# Tuning an antibody Fv against a DUF424 protein

The target was a DUF424 family protein from the archaeal family Desulfurococcaceae, and the sequence used may be just one domain of it. The site was a broad patch of largely hydrophobic strands, bordered by loops and helices that bring in polar and charged side chains.

Target sequence: MGSRVRVYVKRYEVQGEVVVAACDEDVLGLRLVDQEANVVLDIDPRFYKGDLVDIEKAVEVLSNATIGNIAGENIVRIAIDRGLVHPEAVLRVKGVPVAMFTRI

Starting Fv: VH: DVQLQESGPGLVKPSQSLSLTCSVTGYSNRLFLPYSWIRQFPGNKLEWMGYIFGDGFTIFNPSLKSRFSITRDTSKNQFFLKLNSVTTEDTATYYCTRAASFFGPMDFWGQGTSVTVSS VL: DIQLTQTTSSLSASLGDRVTISCRASQDEEATINWYQQKPDGTVKLLIYYDDEKASGVPSRFTASGSGRDYSLAISNLEQEDIATYFCQQFFFFLITFGGGTKLEIK

Numbering runs sequentially along each chain, rather than following an antibody scheme. Binder residues carry VH or VL, and all others belong to the target. Nothing was measured in a lab: every structure was predicted, and every outcome reflects a computed judgment of the interface. Each trial was compared with the template, the best design up to that point.

## CDR-L1, CDR-H1 and the bases of the third loops

Trial 1 paired VH Y27S + VL A31G. The tyrosine had no lasting contact with the target, while the alanine's backbone hydrogen-bonded to R46. The design ranked about level with the template. The R46 bond disappeared, but VH F103 reached N69 and VL F92 reached Y12, which may have compensated.

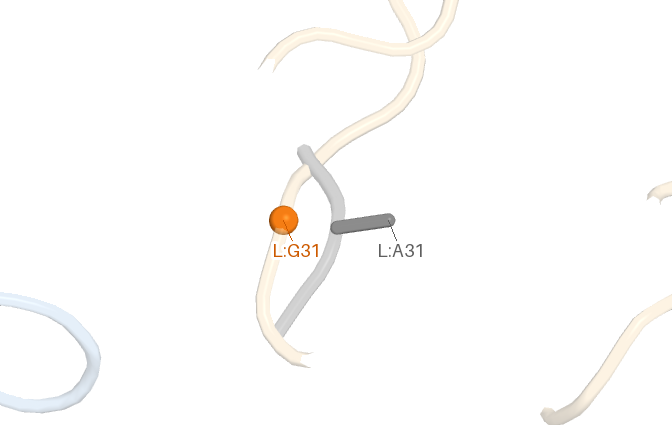
VL A31G, with no target residue near enough to draw; close-ups show old side chains in gray, new ones in orange and target residues in blue. Each close-up shows one of several predicted models, with close polar atoms joined by dashes; only those that persist from model to model count as bonds in the text.

In trial 2, VH R98K + VL F94L replaced an arginine bonded to the N38 backbone and a phenylalanine lying against V14 and I67. The ranking hardly moved. In a shifted pose, the lysine made no stable contact and the leucine settled on V14 and V19. This greasy patch apparently could accommodate another hydrophobic shape.

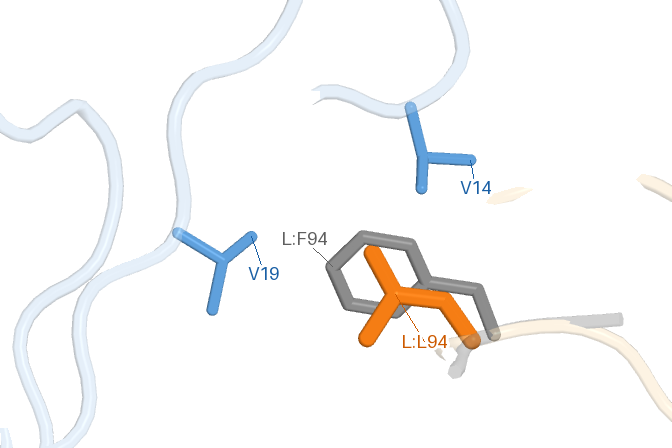
VL F94L beside target V14 and V19, with the old binder overlaid on the new pose.

Trial 3 was VH F32L + VL F93Y. The VH ring had covered A89, L91 and A99, and the VL ring Y12, V14 and F47. Again the rank was similar. The leucine kept only A89 and the tyrosine only Y12, losses perhaps offset by VH D55 packing against T102 and VH F57 against E17.

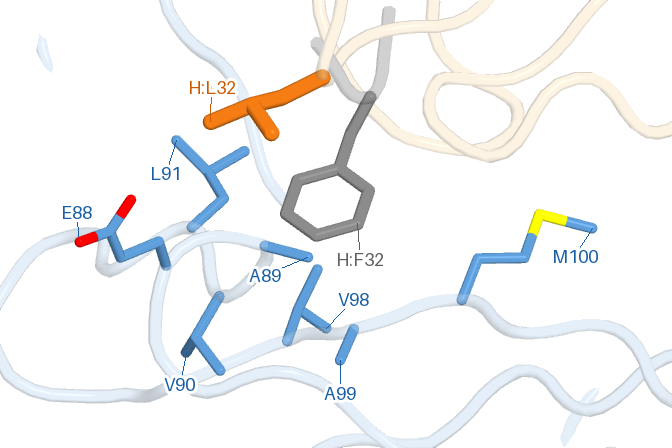
VH F32L near target A89, L91 and A99.

Trial 4, VH F32G + VL T32V, removed that same VH ring and replaced a threonine that grazed R46. It ranked alongside the template. The glycine lost the ring's contacts, while the valine packed against R46 and F47, so a nonpolar gain on one side may have balanced a loss on the other.

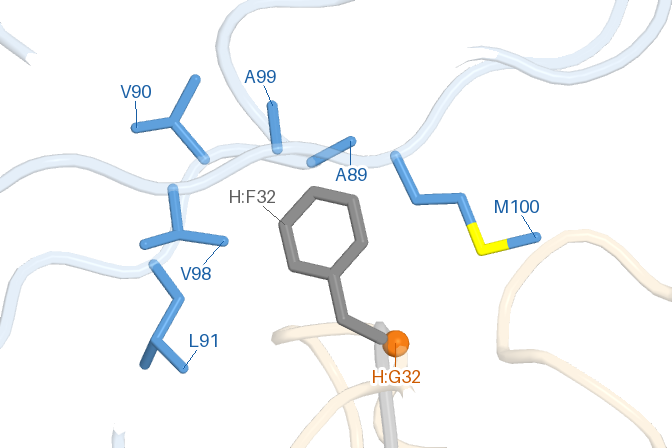
VH F32G near target A89, L91 and A99.

Trial 5 made a single change, VH L31N, at a leucine with no consistent target contact. This design ranked higher and became the template. The asparagine made no steady contact either, so the contacts leave the gain unexplained, though a polar residue may suit an exposed loop position better.

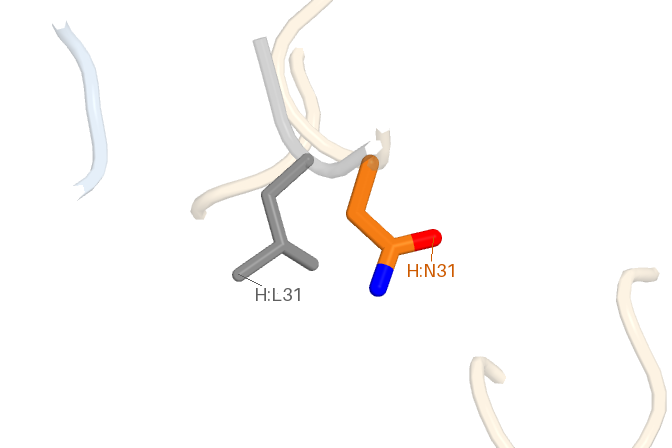
VH L31N, with the old binder overlaid on the new pose and no target residue close enough to draw.

## CDR-H3 and the CDR-L2 edge

Trial 6 combined VH F102G + VL E53V. The phenylalanine had rested on L91, V98, A99 and M100, and the glutamate had formed a salt bridge with R31. The pair ranked lower. Glycine merely brushed M100, while the valine found V33 and the VL K54 backbone bonded to Q35. Uncovering the hydrophobic strands was a plausible cost, although the salt bridge went too.

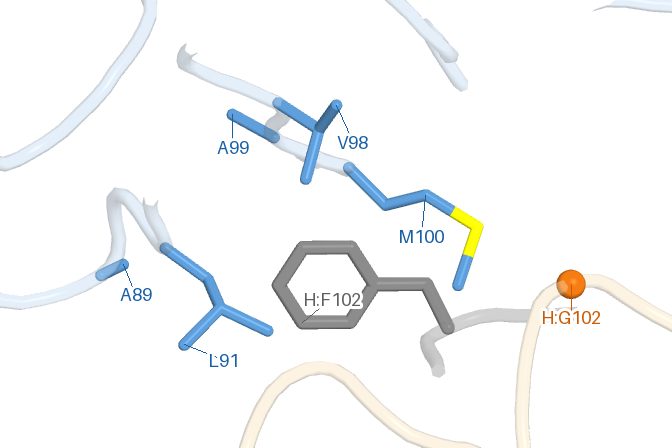
VH F102G facing target L91, V98, A99 and M100.

Trial 7 brought VH R30T + A100G. The arginine had skimmed A37, V39 and L91, and the alanine had shared a backbone-to-backbone hydrogen bond with V40. The rank fell. That bond vanished, the threonine made no lasting contact, and in the shifted pose VH F102 left V98 and A99 for F47. Glycine's flexibility may have loosened CDR-H3, but the arginine's part could not be separated.

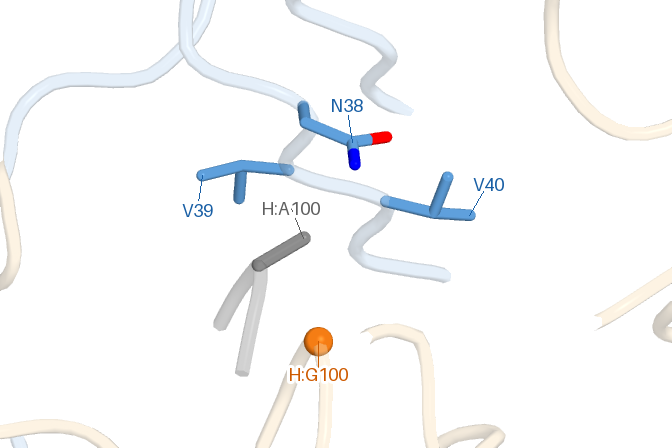
VH A100G alongside target N38, V39 and V40.

Trial 8 tested VL Y49N + E53V, replacing a framework tyrosine on V33 and V40 and the glutamate paired with R31. It ranked above the template, and both changes were carried forward. The asparagine bonded to the N38 backbone and touched V40, while the valine covered V33 and V40. VL K54 also bonded to Q35 through its backbone, and VL S56 met E36. Shorter side chains probably let CDR-L2 nestle closer, with valine taking over the tyrosine's hydrophobic job.

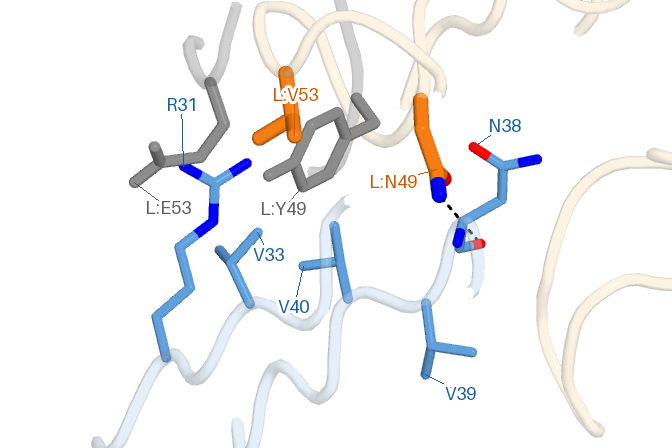
VL Y49N + E53V among target R31, V33, N38, V39 and V40.

In trial 9, the changes were VH R30I + VL Y50L. The arginine had leaned on L91, while the tyrosine lay against V40 and D42 and bonded to R31 through its backbone. A lower rank followed. Neither replacement held a contact, the pose moved, and VL N49 lost N38 and V40. Leucine may have been a poor substitute for a flat ring on this partly polar edge, though the arginine's loss could also have mattered.

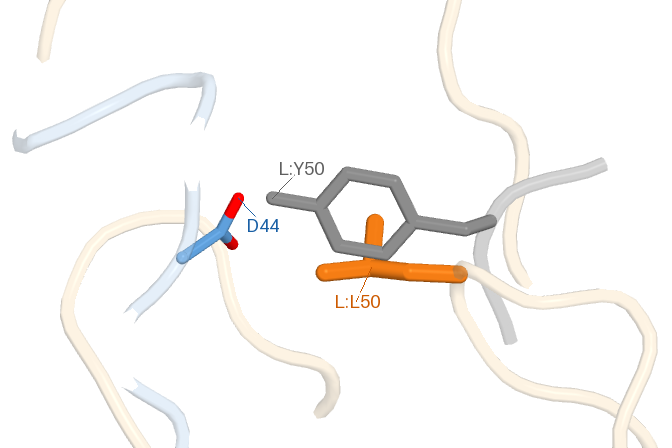
VL Y50L near target D44, with the old binder overlaid on the new pose.

Trial 10 introduced VH G54V + F103L. The glycine had no regular target partner, and the phenylalanine touched F47, N69 and M100. Ranking higher, this design became the template. The leucine kept F47 and M100 but gave up N69, and the valine made no steady contact. A smaller hydrophobe may have fitted better, or valine may have stiffened CDR-H2; the contacts did not settle it.

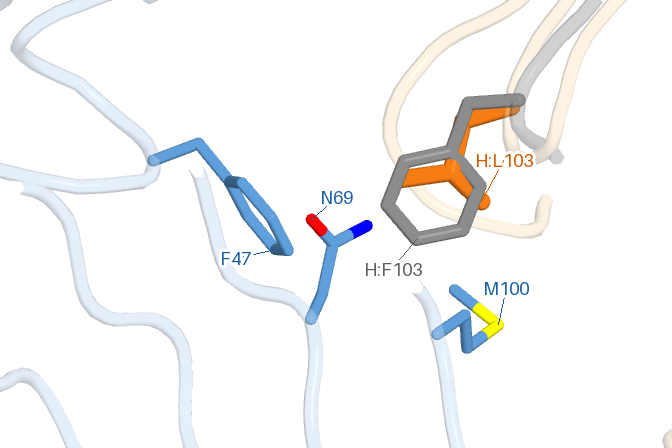
VH F103L beside target F47, N69 and M100.

## Around target N38

Trial 11 joined VH S101Y + VL N49Y. The serine had only glanced off V39 and L91, and the asparagine had bonded to the N38 backbone. The design ranked far lower. Both tyrosines found partners: L41, L91 and V98 for VH, and N38 and V40 for VL. Yet VH D107 and VL L46 lost N38, and VL S56 lost E36. The added bulk likely wedged this region open, a reminder that new contacts can displace existing ones.

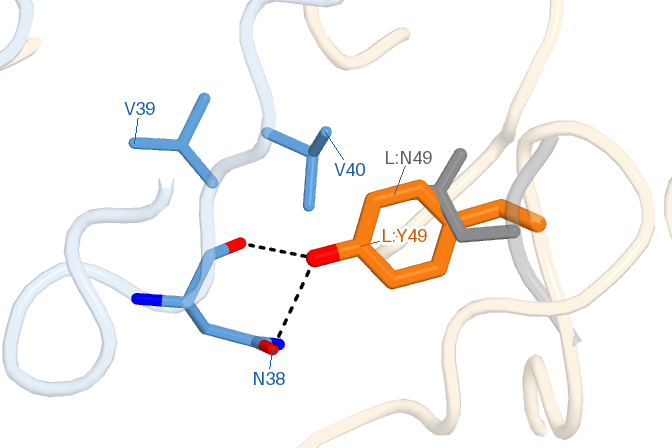
VL N49Y beside target N38, V39 and V40, with the old binder overlaid on the new pose.

Trial 12 was VH F60I + VL A55I. The phenylalanine's backbone bonded to Q15, and the alanine lay just within reach of Q35 and N38. It came out lower than the template. The Q15 bond survived, as backbone bonds often do when a side chain changes. VL I55 pressed against N38, but VH A100, VH D107 and VL L46 all lost that residue, again suggesting crowding.

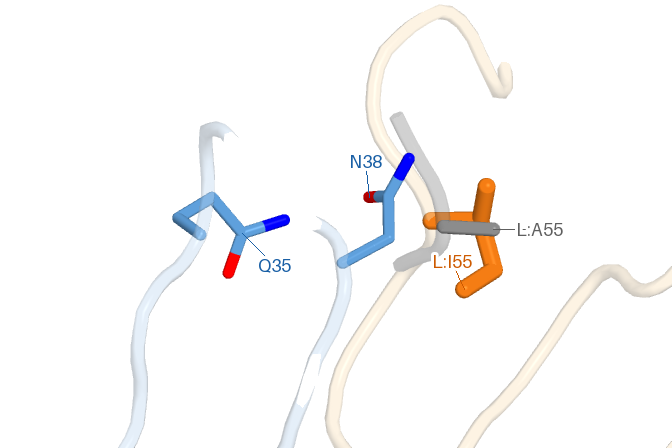
VL A55I next to target Q35 and N38.

## CDR-H1 and the target's A89–L91 stretch

For trial 13, VH F32V + I59A shortened a ring spanning A89, V90 and L91 and an isoleucine resting on I67. The rank dropped sharply. Valine retained only A89, alanine lost I67, and the CDR-L3 rings rearranged, with VL F93 leaving F47. Thinning hydrophobic cover in separate places was the likely cost, though neither change was tested alone.

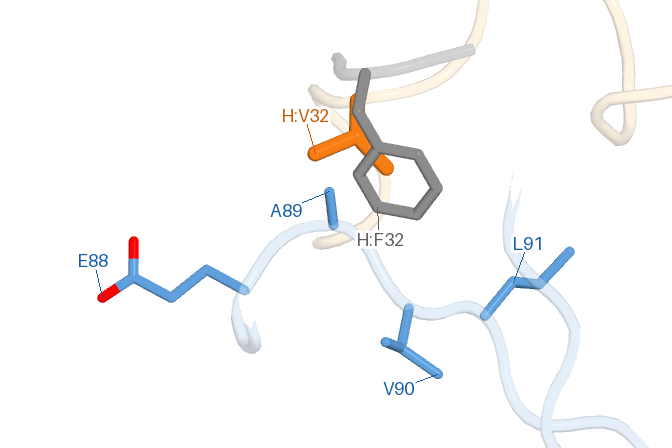
VH F32V facing target E88, A89, V90 and L91.

Trial 14 combined VH F32M + A100I, changing that ring and an alanine tucked against N38. This design ranked far below the template. Methionine held only A89, and isoleucine scarcely reached N38 and V39. VH D107, VL L46 and VL N49 all lost their hold on N38, so the branched side chain may have obstructed that snug region.

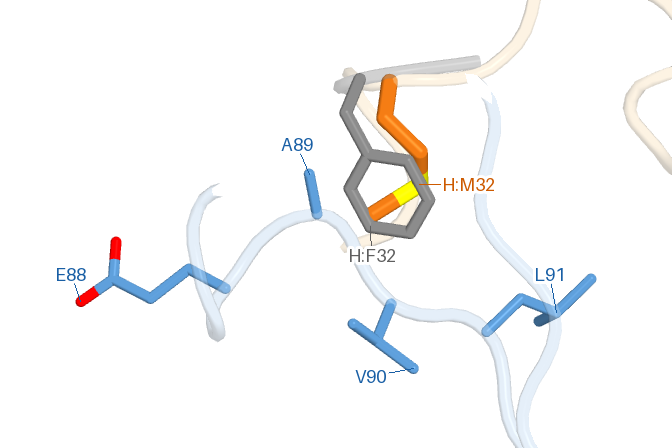
VH F32M facing target E88, A89, V90 and L91.

In trial 15, VH R30T + F32H replaced the arginine on L91 and the ring across A89, V90 and L91. The result ranked lower. Histidine kept just L91, threonine had no steady partner, and the VH D55 bond to T102 disappeared. Less nonpolar cover over this stretch may explain it. Still, VH F32 had been replaced without a net cost in trials 3 and 4, so its value probably depended on context.

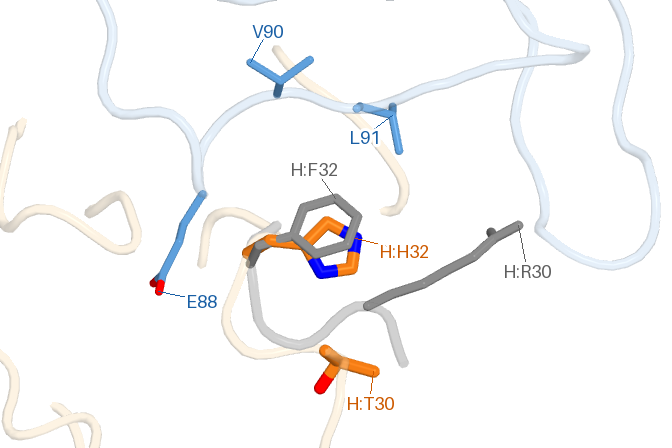
VH F32H + R30T near target E88, V90 and L91, with the old binder overlaid on the new pose.

## The target's C-terminal strand

Trial 16 paired VH F102I + VL Y50W. The phenylalanine had covered V98, A99 and M100; the tyrosine had lain on V40 and D42, its backbone bonded to R31. The pair ranked lower. Isoleucine contacted L91, A99 and M100, while tryptophan kept the tyrosine's contacts and added a hydrogen bond to D42. These contacts did not explain the decline, although a poorer fit in shape was possible.

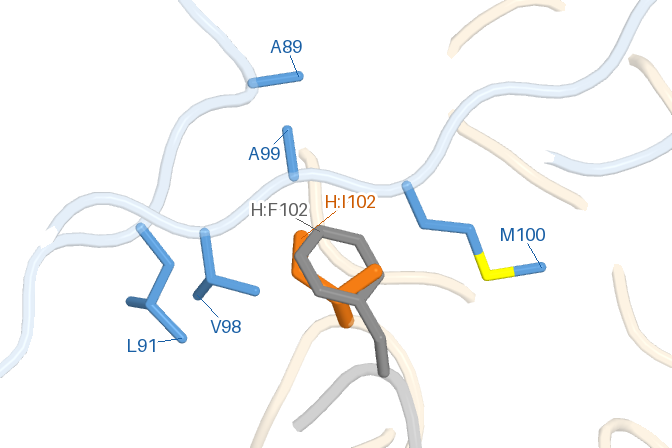
VH F102I against target L91, V98, A99 and M100.

Trial 17 lengthened polar side chains with VH D55E + S101Q. The aspartate had hydrogen-bonded to T102, and the serine had barely reached V39 and L91. The design ranked higher and took over as the template. Glutamate packed against T102 and bonded to both its side chain and backbone. Glutamine lay against V39 and bonded to the V40 backbone. Extra reach without a bulky ring probably helped, though the credit could not be divided.

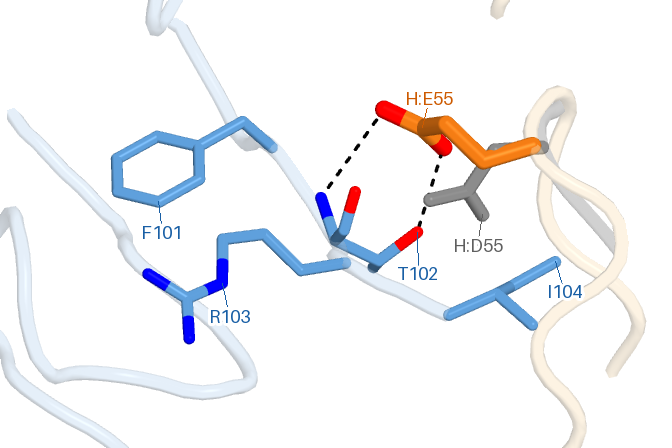
VH D55E near target F101, T102, R103 and I104.

Trial 18 made VH F102G on its own, removing the ring from L91, A99 and M100. It ranked much lower. Glycine made no lasting contact and the pose shifted, costing VH E55 its bond to the T102 backbone and VH A100 its contact with N38. This isolated change suggested that the ring anchored the wider interface, and that its removal had also hurt trial 6.

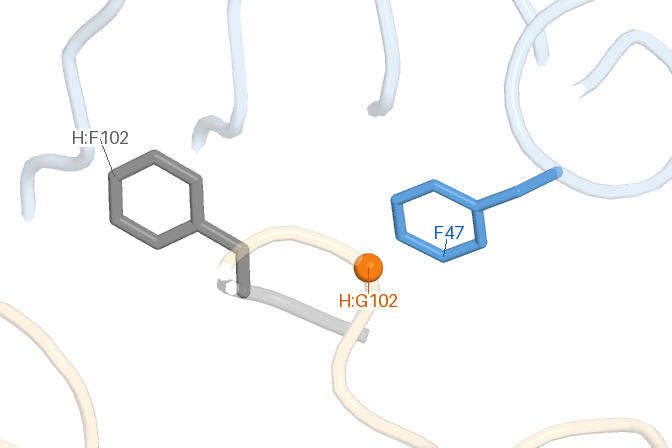
VH F102G with target F47, the old binder overlaid on the new pose.

## The interface as a whole

The best design came from trial 17, carrying VH L31N + G54V + D55E + S101Q + F103L and VL Y49N + E53V. It ranked far higher than the start, and its interface was predicted with confidence.

Final Fv: VH: DVQLQESGPGLVKPSQSLSLTCSVTGYSNRNFLPYSWIRQFPGNKLEWMGYIFVEGFTIFNPSLKSRFSITRDTSKNQFFLKLNSVTTEDTATYYCTRAAQFLGPMDFWGQGTSVTVSS VL: DIQLTQTTSSLSASLGDRVTISCRASQDEEATINWYQQKPDGTVKLLINYDDVKASGVPSRFTASGSGRDYSLAISNLEQEDIATYFCQQFFFFLITFGGGTKLEIK

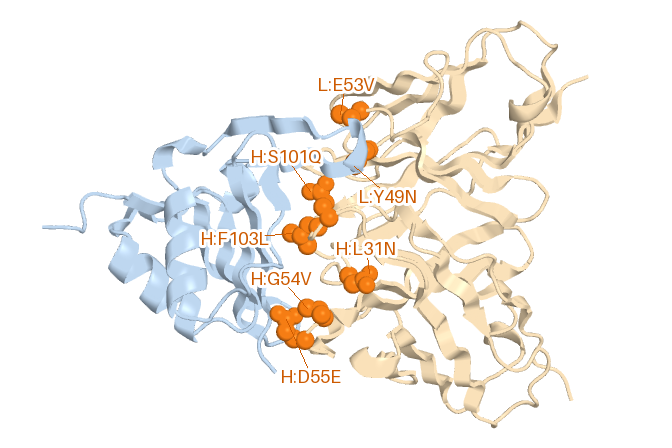
The final complex, with the target in pale blue, the binder in pale orange and side chains that differ from the start as orange spheres.

The predictions favored a hydrophobic center, most clearly VH F102 over L91, A99 and M100. Around it, the best design placed VH L103 on F47 and M100, VH F32 on E88, A89 and L91, VH F53 and VH F57 against T102, and VL F93 and VL F94 on the patch around V14.

At the edges, they favored polar side chains able to reach the target's backbone: VH E55 at T102, VH Q101 at V40 and VL N49 at N38. Compact VL V53 covered V33 and V40, beside the ring of VL Y50. These preferences emerged from paired changes, so they are less certain individually.

The predictions argued against stripping the VH F102 ring and, more tentatively, against losing VH R30 or thinning the hydrophobic cover. They also disfavored bulk around N38, where the best-ranked design kept alanine at VH 100 and VL 55, asparagine at VL 49 and a slender side chain at VH 101.